Nanobody design against an FG-GAP repeat protein

The target is an FG-GAP repeat domain-containing protein from Marivivens, possibly a single domain of it: MRLAALLLLLPGIAQAEVQGAQLLAPTTRYGHGALTNGEYAILEVETDSGSYQFSFLDGVFEDEAPRLFDLNGDGNPEVITVRSDETVGAMIDIYGELPDGSVAGVLRSPPVGQKYRWYAVAGMGDFDGDGAVEVAFVDRPHLAKTLQIAQVDEVDGTWTWTPEASIANLTNHKIQTPHIEGGVDCDGTLWLANGAWTRIMQVTFNGTEYVATDAGAYDAATLADNSNCE

The starting nanobody, numbered sequentially rather than by an antibody scheme, is: DVQLQESGGGLVQAGGSLRLSCAASGSLLDMNTVGWWRQAPGKEREFVARIIVDGLKKLADSVKGRFTISIDSAENTLALQMNRLKPEDTAVYYCFAKNFKHYWGQGTQVTVSS

The two are predicted to dock like this:
């Protein structure tokens, strides 16, 4: 390029690292009311070269908070949150840095398919140990109460979403409360509740398939302690 | 249930080439992921290469540019072409396939002499 000297002045083109994300502009325009104070008009992603904002006329971000996780193993985290659409309801919505240094939406899950139906993210990790990262979430945590696990992968800018497991009678959110419960501990174990909220459940991979195991009586503080990776 | 059987392992000099093959009793094209892992003595099993949905191929950084992964749909076999082999490529190589379950072969030994 004849302007190679000007490109040497653009280090942000070569490397922008996602530093943080937050949900902004609380709104009532969607009005599901299932996640207390959890509907926002704007996702903001902050990088070392600036910030990026995302909004959608026909939807909101319905989530407690966005999450940073390195989904493709390049050392630059992606942002994972839930967007709820006026027609098709929730989808897992993923944002990341493009090769030109800008931030954009890079992957969306299939939507739940109906307004006022929701996904509650349960965590991310290489749960089955195959070198790819999985996203775990509860499909309709107040209705179907089904844990879904999907592999996320990226090859040369092409992102894929591949369902890997569906485990019934598991949930992580009580309707009309502000917090998603459970999560992934430092060992990569996924923690949540059974559908009746009477048991703590752990989900692990046994070398062949995902297995849910009863880990004792439900207690919110115990579930929070088990799933903490600080 | 899918049964996987590797073949093509052996002893090869550094810089040489080897082709591994994996025969499957069920359709490899119906799997979400098929690929190769390896395990050297005293080490954990490590990822080598995979083919995922839509035919996309991913290779570990340590083998990128030297190894090639492919499916022969007519023969229902998964192949790993290994070129410019190094002594550190010495391992048991495992074929794997997954959908809602993981299936593993028994492994084939590859030994690269210096």
């Amino acid at each position: 390029m004849r302007l190679a000297a000007l490109l040497l002045l653009l280090p942000g083109i070569a490397q922008a690292e996602v530093q943080g994300a937050q949900l902004l502009a609380p709104t009532t325009r969607y009005g599901h009311g299932a996640l207390t104070n959890g509907e926002y008009a704007i996702l903001e992603v902050e990088t070392d070269s600036g910030s990026y904002q995302f909004s959608f006329l026909d939807g909101v971000f319905e989530d407690e908070a966005p999450r940073l996780f390195d989904l493709n193993g390049d050392g630059n985290p992606e942002v994972i949150t839930v967007r709820s659409d006026e027609t098709v309801g929730a989808m897992i919505d993923i944002y990341g840095e493009l090769p030109d240094g800008s931030v954009a939406g890079v992957l969306r899950s299939p939507p739940v398919g109906q307004k006022y139906r929701w996904y509650a993210v349960a965590g991310m990790g290489d749960f089955d140990g195959d070198g790819a990262v999985e996203v775990a979430f509860v499909d309709r945590p107040h209705l179907a109460k089904t844990l879904q696990i999907a592999q996320v992968d990226e090859v040369d800018g092409t992102w894929t979403w591949t369902p890997e497991a569906s485990i019934a009678n598991l949930t992580n959110h009580k309707i009309q409360t502000p917090h998603i419960e459970g999560g992934v501990d430092c060992d990569g174990t996924l923690w949540l509740a059974n559908g009746a909220w009477t048991r703590i459940m752990q989900v692990t991979f046994n070398g062949t398939e995902y297995v849910a195991t009863d880990a004792g009586a439900y207690d919110a503080a115990t579930l929070a302690d088990n799933s903490n990776c600080e | 249930d899918v049964q996987l059987q590797e073949s093509g392992g052996g002893l090869v000099q550094a810089g040489g080439s080897l082709r591994l093959s994996c025969a499957a009793s069920g359709s490899l094209l119906d799997m979400n992921t098929v690929g190769w892992w390896r395990q050297a003595p005293g080490k954990e099993r490590e990822f080598v290469a995979r083919i995922i949905v839509d035919g996309l191929k991913k290779l570990a950084d340590s083998v990128k540019g030297r190894f090639t992964i492919s499916i022969d749909s007519a023969e229902n076999t998964l192949a790993l072409q290994m070129n410019r082999l190094k002594p550190e490529d010495t391992a048991v190589y495992y074929c794997f396939a997954k959908n809602f379950k993981h299936y593993w072969g028994q492994g084939t030994q590859v030994t690269v002499s210096s």

All structures and binding effects here are computed predictions, not measurements.

If the starting nanobody carries G55K/F100M, is binding to the target predicted to suffer?

Result: No, predicted binding improves, and this candidate becomes the baseline. In the binder's CDR2, Gly55 has no lasting contact, whereas Lys55 lies against target Thr160. In CDR3, Met100 keeps the contacts Phe100 makes with target Glu164 and Ala165. Binder Leu56 also shifts from target Thr158 to Thr160, which binder Val53 leaves. This comparison cannot divide the credit between the mutations.

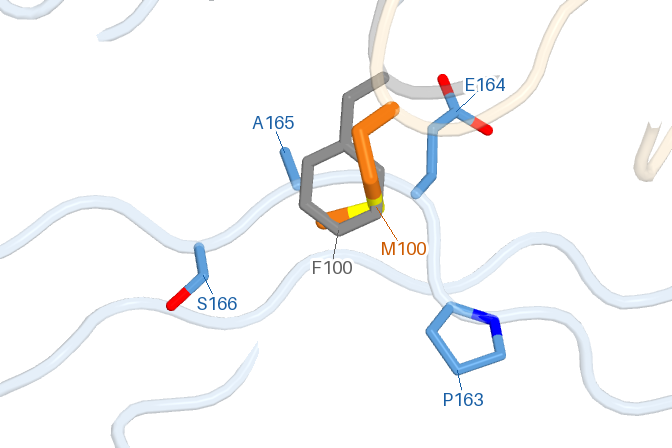
F100M beside target Pro163, Glu164, Ala165 and Ser166, with the old side chain gray, the new one orange and target residues blue. Each close-up shows one of several predicted models, with close polar atoms joined by dashes; the description keeps to bonds found in a majority of the models.

Does L56M/K58S in CDR2 leave the predicted affinity intact?

Result: No, it drops, and the candidate has no reliable modelled position on the target. In the baseline, Leu56 rests against target Val155 and Thr160, while Lys58 forms a salt bridge with target Asp153, hydrogen-bonds to the Asn72 backbone and touches Val155. Serine is too short and uncharged to replace that bridge, though either mutation could be responsible.

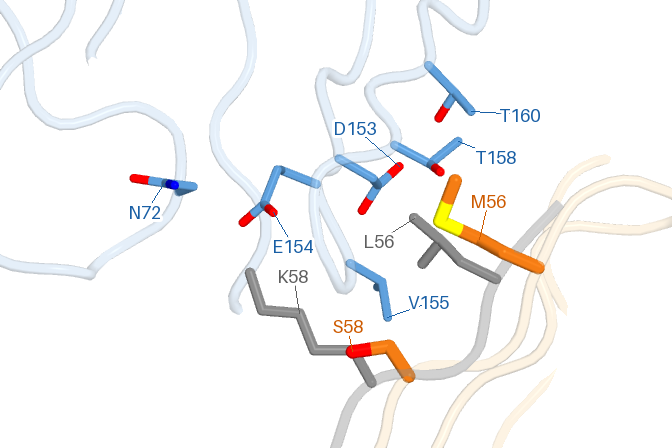
L56M/K58S near target Asn72, Asp153, Val155 and Thr160.

In your opinion, does K98N in CDR3 push the predicted affinity up or down?

Result: Down, by a lot. Lys98 makes salt bridges with target Asp128, Asp130 and Glu164, and a hydrogen bond with Gln151. With Asn98, the complex cannot be modelled with confidence. The likely reason is that this acidic cluster needs a long, positive side chain, and asparagine is short and neutral.

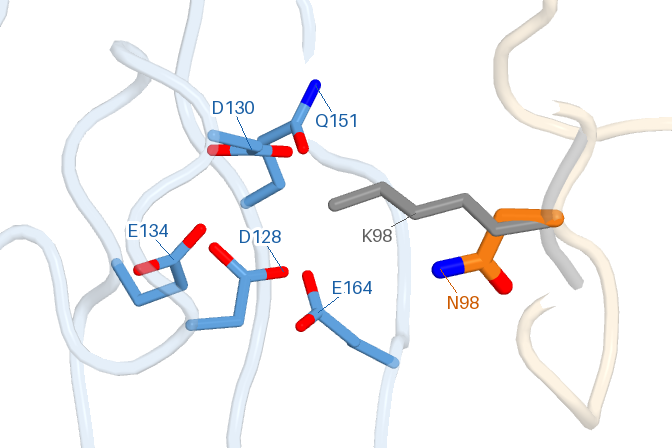
K98N laid onto the baseline's pose, among target Asp128, Asp130, Gln151 and Glu164.

With L56H in CDR2, would modelled binding suffer?

Result: Yes, it would. Leu56 offers target Val155 and Thr160 a nonpolar surface, and the histidine candidate finds no convincing placement. A rigid, polar ring probably suits this patch less well than leucine's branched hydrocarbon.

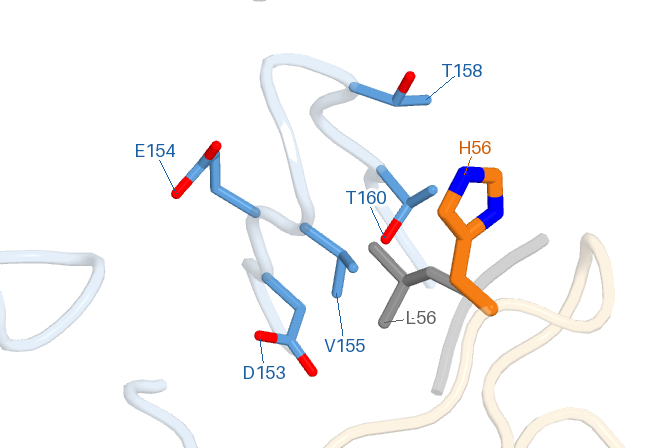
L56H near target Val155, Thr158 and Thr160.

Is the computed affinity preserved by T33K in CDR1?

Result: No, it falls sharply, and the binding arrangement becomes uncertain. Thr33 only grazes target Gln151, so lost contacts explain little. Lysine might seem attractive near so many acidic residues, but it may crowd an area already served by the binder's positive Arg50 and Lys98.

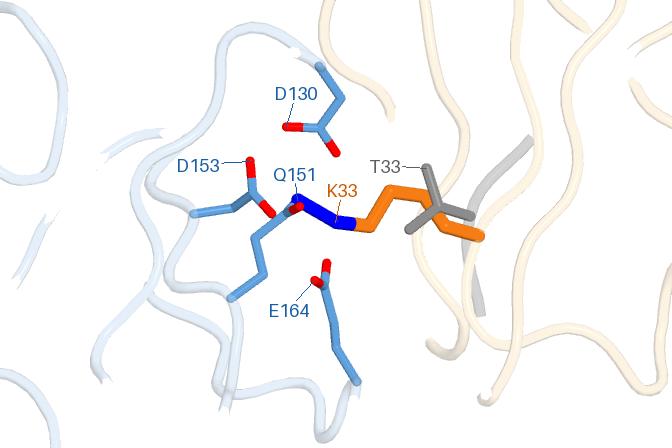
T33K near target Asp130, Gln151, Asp153 and Glu164.

Which way would you expect L56V/K101E to move the predicted affinity?

Result: Far down, with no dependable model of the complex. Valine is shorter than Leu56 and may not reach target Val155 and Thr160. Lys101, in CDR3, only brushes target Thr208, but glutamate there brings negative charge toward an acidic surface. Either effect is plausible, and the pair does not separate them.

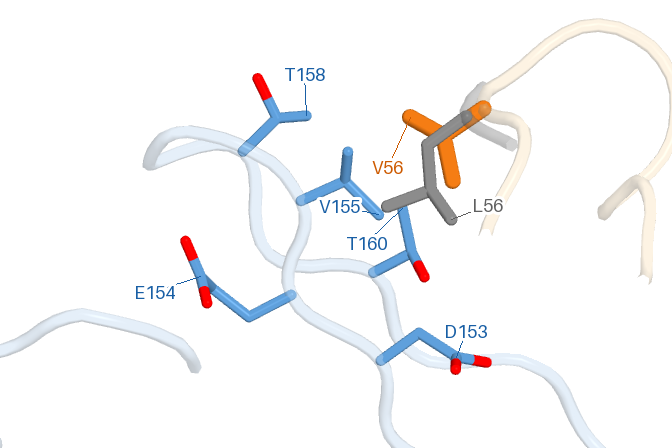
L56V near target Val155, Thr158 and Thr160.

If R50Q/I52V is introduced into CDR2, does predicted binding suffer?

Result: Yes, it does, and the candidate cannot be placed securely. Arg50 forms a salt bridge with target Asp153, hydrogen-bonds to the Asp130 backbone and leans on Ala132. Ile52 also sits against target Asp153. Glutamine gives up the charge and valine trims the side chain, so both may contribute.

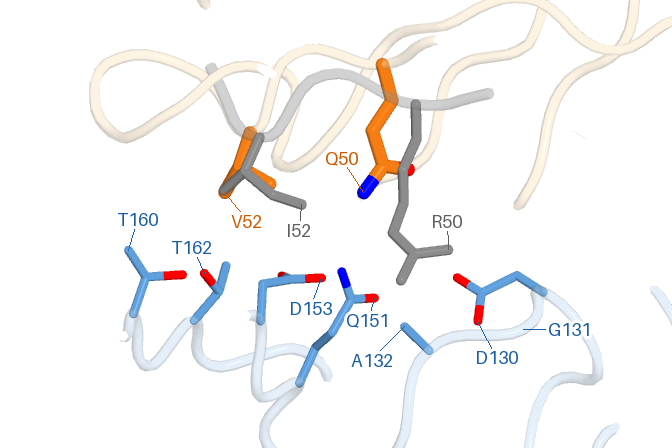
R50Q/I52V near target Asp130, Ala132 and Asp153.

Does the predicted affinity survive K98N/N99H in CDR3?

Result: No, it drops steeply, again without a trustworthy pose. Asn99 has only a glancing contact with target Glu164, whereas replacing Lys98 removes the charge that pairs with target Asp128, Asp130 and Glu164. K98N alone is enough for a large setback, and His99 does not rescue it.

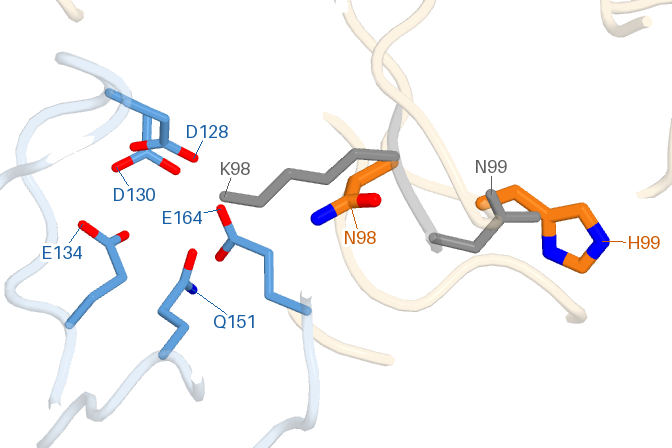
K98N/N99H laid onto the baseline's pose, near target Asp128, Asp130, Gln151 and Glu164.

What is your view on R50M: does the computed affinity go up or down?

Result: Down, and markedly, leaving no well-defined complex. Methionine has much of arginine's length, but can neither form the salt bridge with target Asp153 nor donate a hydrogen bond to the Asp130 backbone. Together with the glutamine candidate, this suggests that position 50 needs arginine's charged tip as well as its reach.

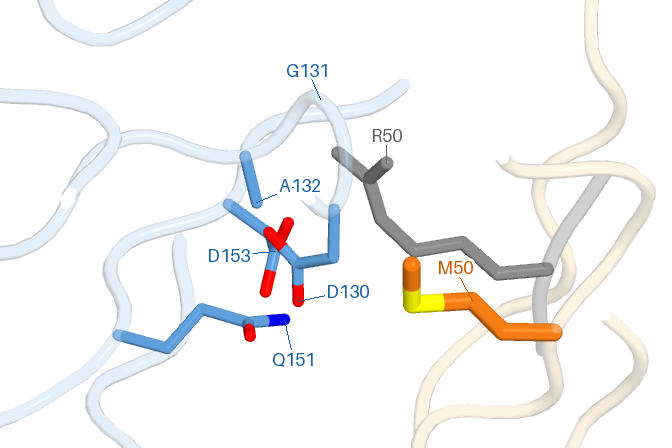
R50M near target Asp130, Ala132 and Asp153.

Would D54N in CDR2 harm predicted binding?

Result: No, predicted binding improves, and D54N joins the baseline. Neither Asp54 nor Asn54 holds a contact with the target. The gains appear elsewhere: binder Phe47 meets target Gly131, Met100 reaches target Pro163, and Trp104 hydrogen-bonds to the backbone of target Gly207. Removing a negative charge may ease repulsion from this acidic face, although the contacts do not show that directly.

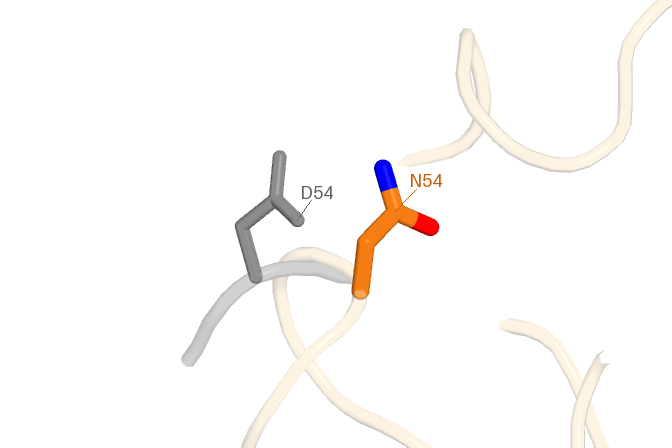
D54N, with no target residue close enough to be drawn.

Does M31F in CDR1 leave the modelled affinity intact?

Result: No, it drops. Neither side chain engages the target consistently. Binder Lys55 gains a hydrogen bond to the backbone of target Trp161, but Phe47, Lys98 and Met100 lose their close packing with target Gly131, Glu164 and Pro163, respectively. The bulky ring may reshape the loop and shift the binder slightly.

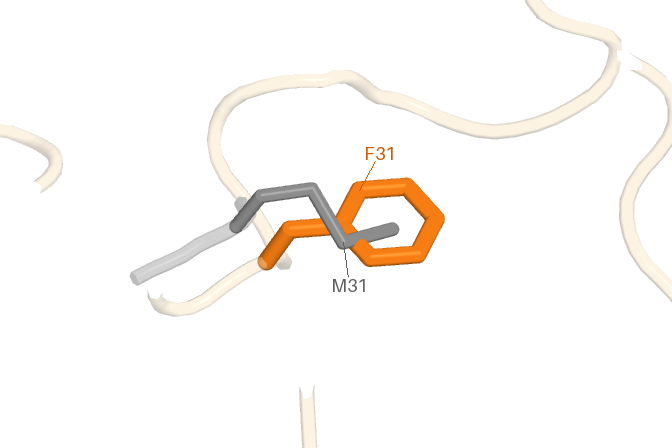
M31F, with no target residue near enough to show.

Would you say K57L in CDR2 raises or lowers the predicted affinity?

Result: It lowers it. Lysine and leucine alike just skim target Val155, so local contacts do not explain this. Farther away, binder Phe47 and Met100 lose target Gly131 and Pro163, and binder His102 loses a hydrogen bond to target Glu164. The positive charge may help attract the acidic target from a distance.

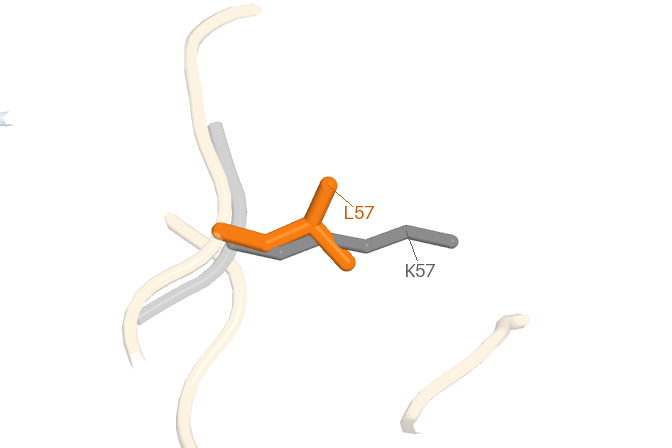
K57L, with no target residue within drawing range.

If V53L is made in CDR2, is binding expected to suffer?

Result: No, it is predicted to improve, and V53L is carried forward. Val53 makes only faint contact with target Thr162, while Leu53 settles against both Thr160 and Thr162. The extra carbon probably provides the reach to cover these threonines, whose methyl groups suit a nonpolar partner.

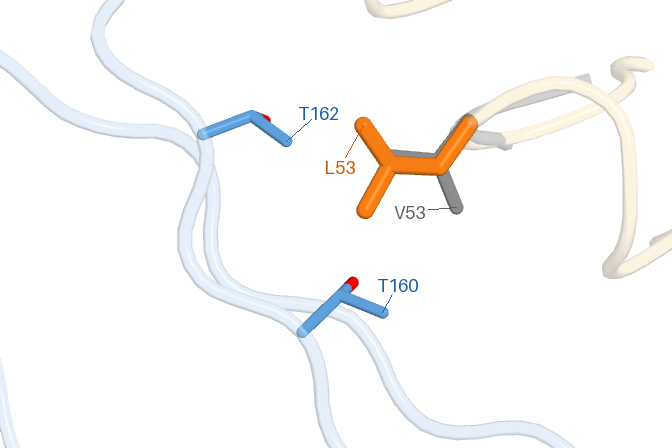
V53L beside target Thr160 and Thr162.

Does I52P/K58F in CDR2 keep the predicted affinity intact?

Result: No, it falls a long way, and no credible pose emerges. Ile52 lies against target Asp153 and Thr160. Lys58 pairs with target Asp153, hydrogen-bonds to the Glu154 backbone and touches Val155. Proline may distort the loop, and phenylalanine cannot make lysine's polar bonds, but their shares of the loss are unknown.

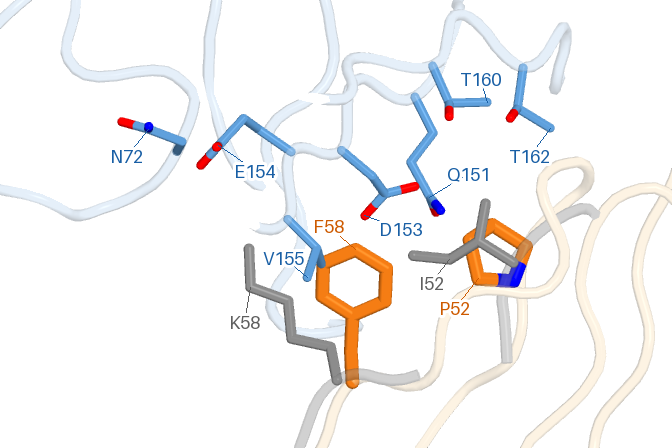
I52P/K58F near target Asp153, Glu154, Val155 and Thr160.

In your judgment, does M100F, restoring the original CDR3 residue, send the predicted affinity up or down?

Result: Down. Met100 runs along target Pro163, Glu164, Ala165 and Ser166, whereas Phe100 misses Ser166. Binder His102 gains packing with target Asp128 and a backbone hydrogen bond with Thr208, but binder Phe47 loses target Asp130. Flexible methionine seems to follow this strand better than a rigid ring, which suggests that F100M contributes to the first candidate's gain.

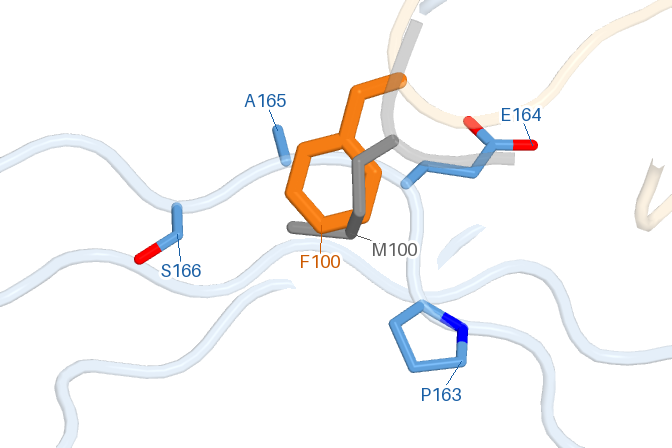
M100F beside target Pro163, Glu164, Ala165 and Ser166.

The best design overall carries V53L/D54N/G55K/F100M. Its predicted binding is far better than that of the start, with moderate confidence in the modelled interface. Its sequence is: DVQLQESGGGLVQAGGSLRLSCAASGSLLDMNTVGWWRQAPGKEREFVARIILNKLKKLADSVKGRFTISIDSAENTLALQMNRLKPEDTAVYYCFAKNMKHYWGQGTQVTVSS

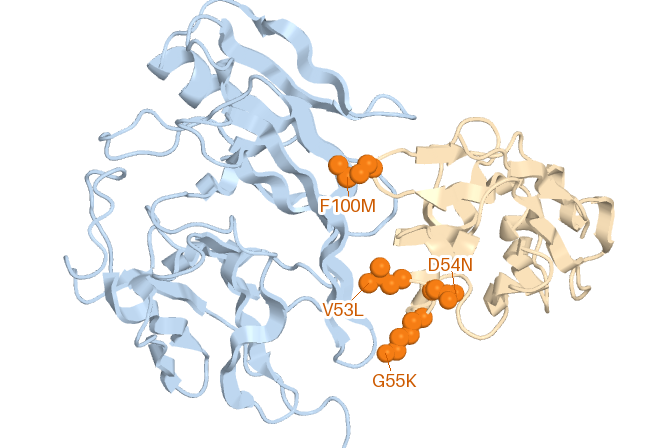
The final complex, with the target pale blue, the binder pale orange and side chains that differ from the start as orange spheres.

The predictions favor a binder that meets this target's acidic residues with well-placed positive charges: Lys98 for target Asp128, Asp130 and Glu164, and Arg50 for target Asp153. Lys58 also pairs with target Asp153, though it is only tested alongside other mutations. Around these charges, they favor nonpolar side chains of the right reach: Leu53 on target Thr160 and Thr162, Leu56 on target Val155 and Thr158, and flexible Met100 along target Pro163 to Ser166. Binder Ile52, Trp37, Phe47, His102 and Trp104 add modelled contacts, but none is tested alone.

At the binder's margins, the predictions prefer neutral Asn54 to aspartate and Lys57 to leucine. They argue against neutralizing positions 50 or 98, placing rings at 31, 56 or 100, and adding positive charge indiscriminately, since position 33 does far better with a small threonine than with lysine.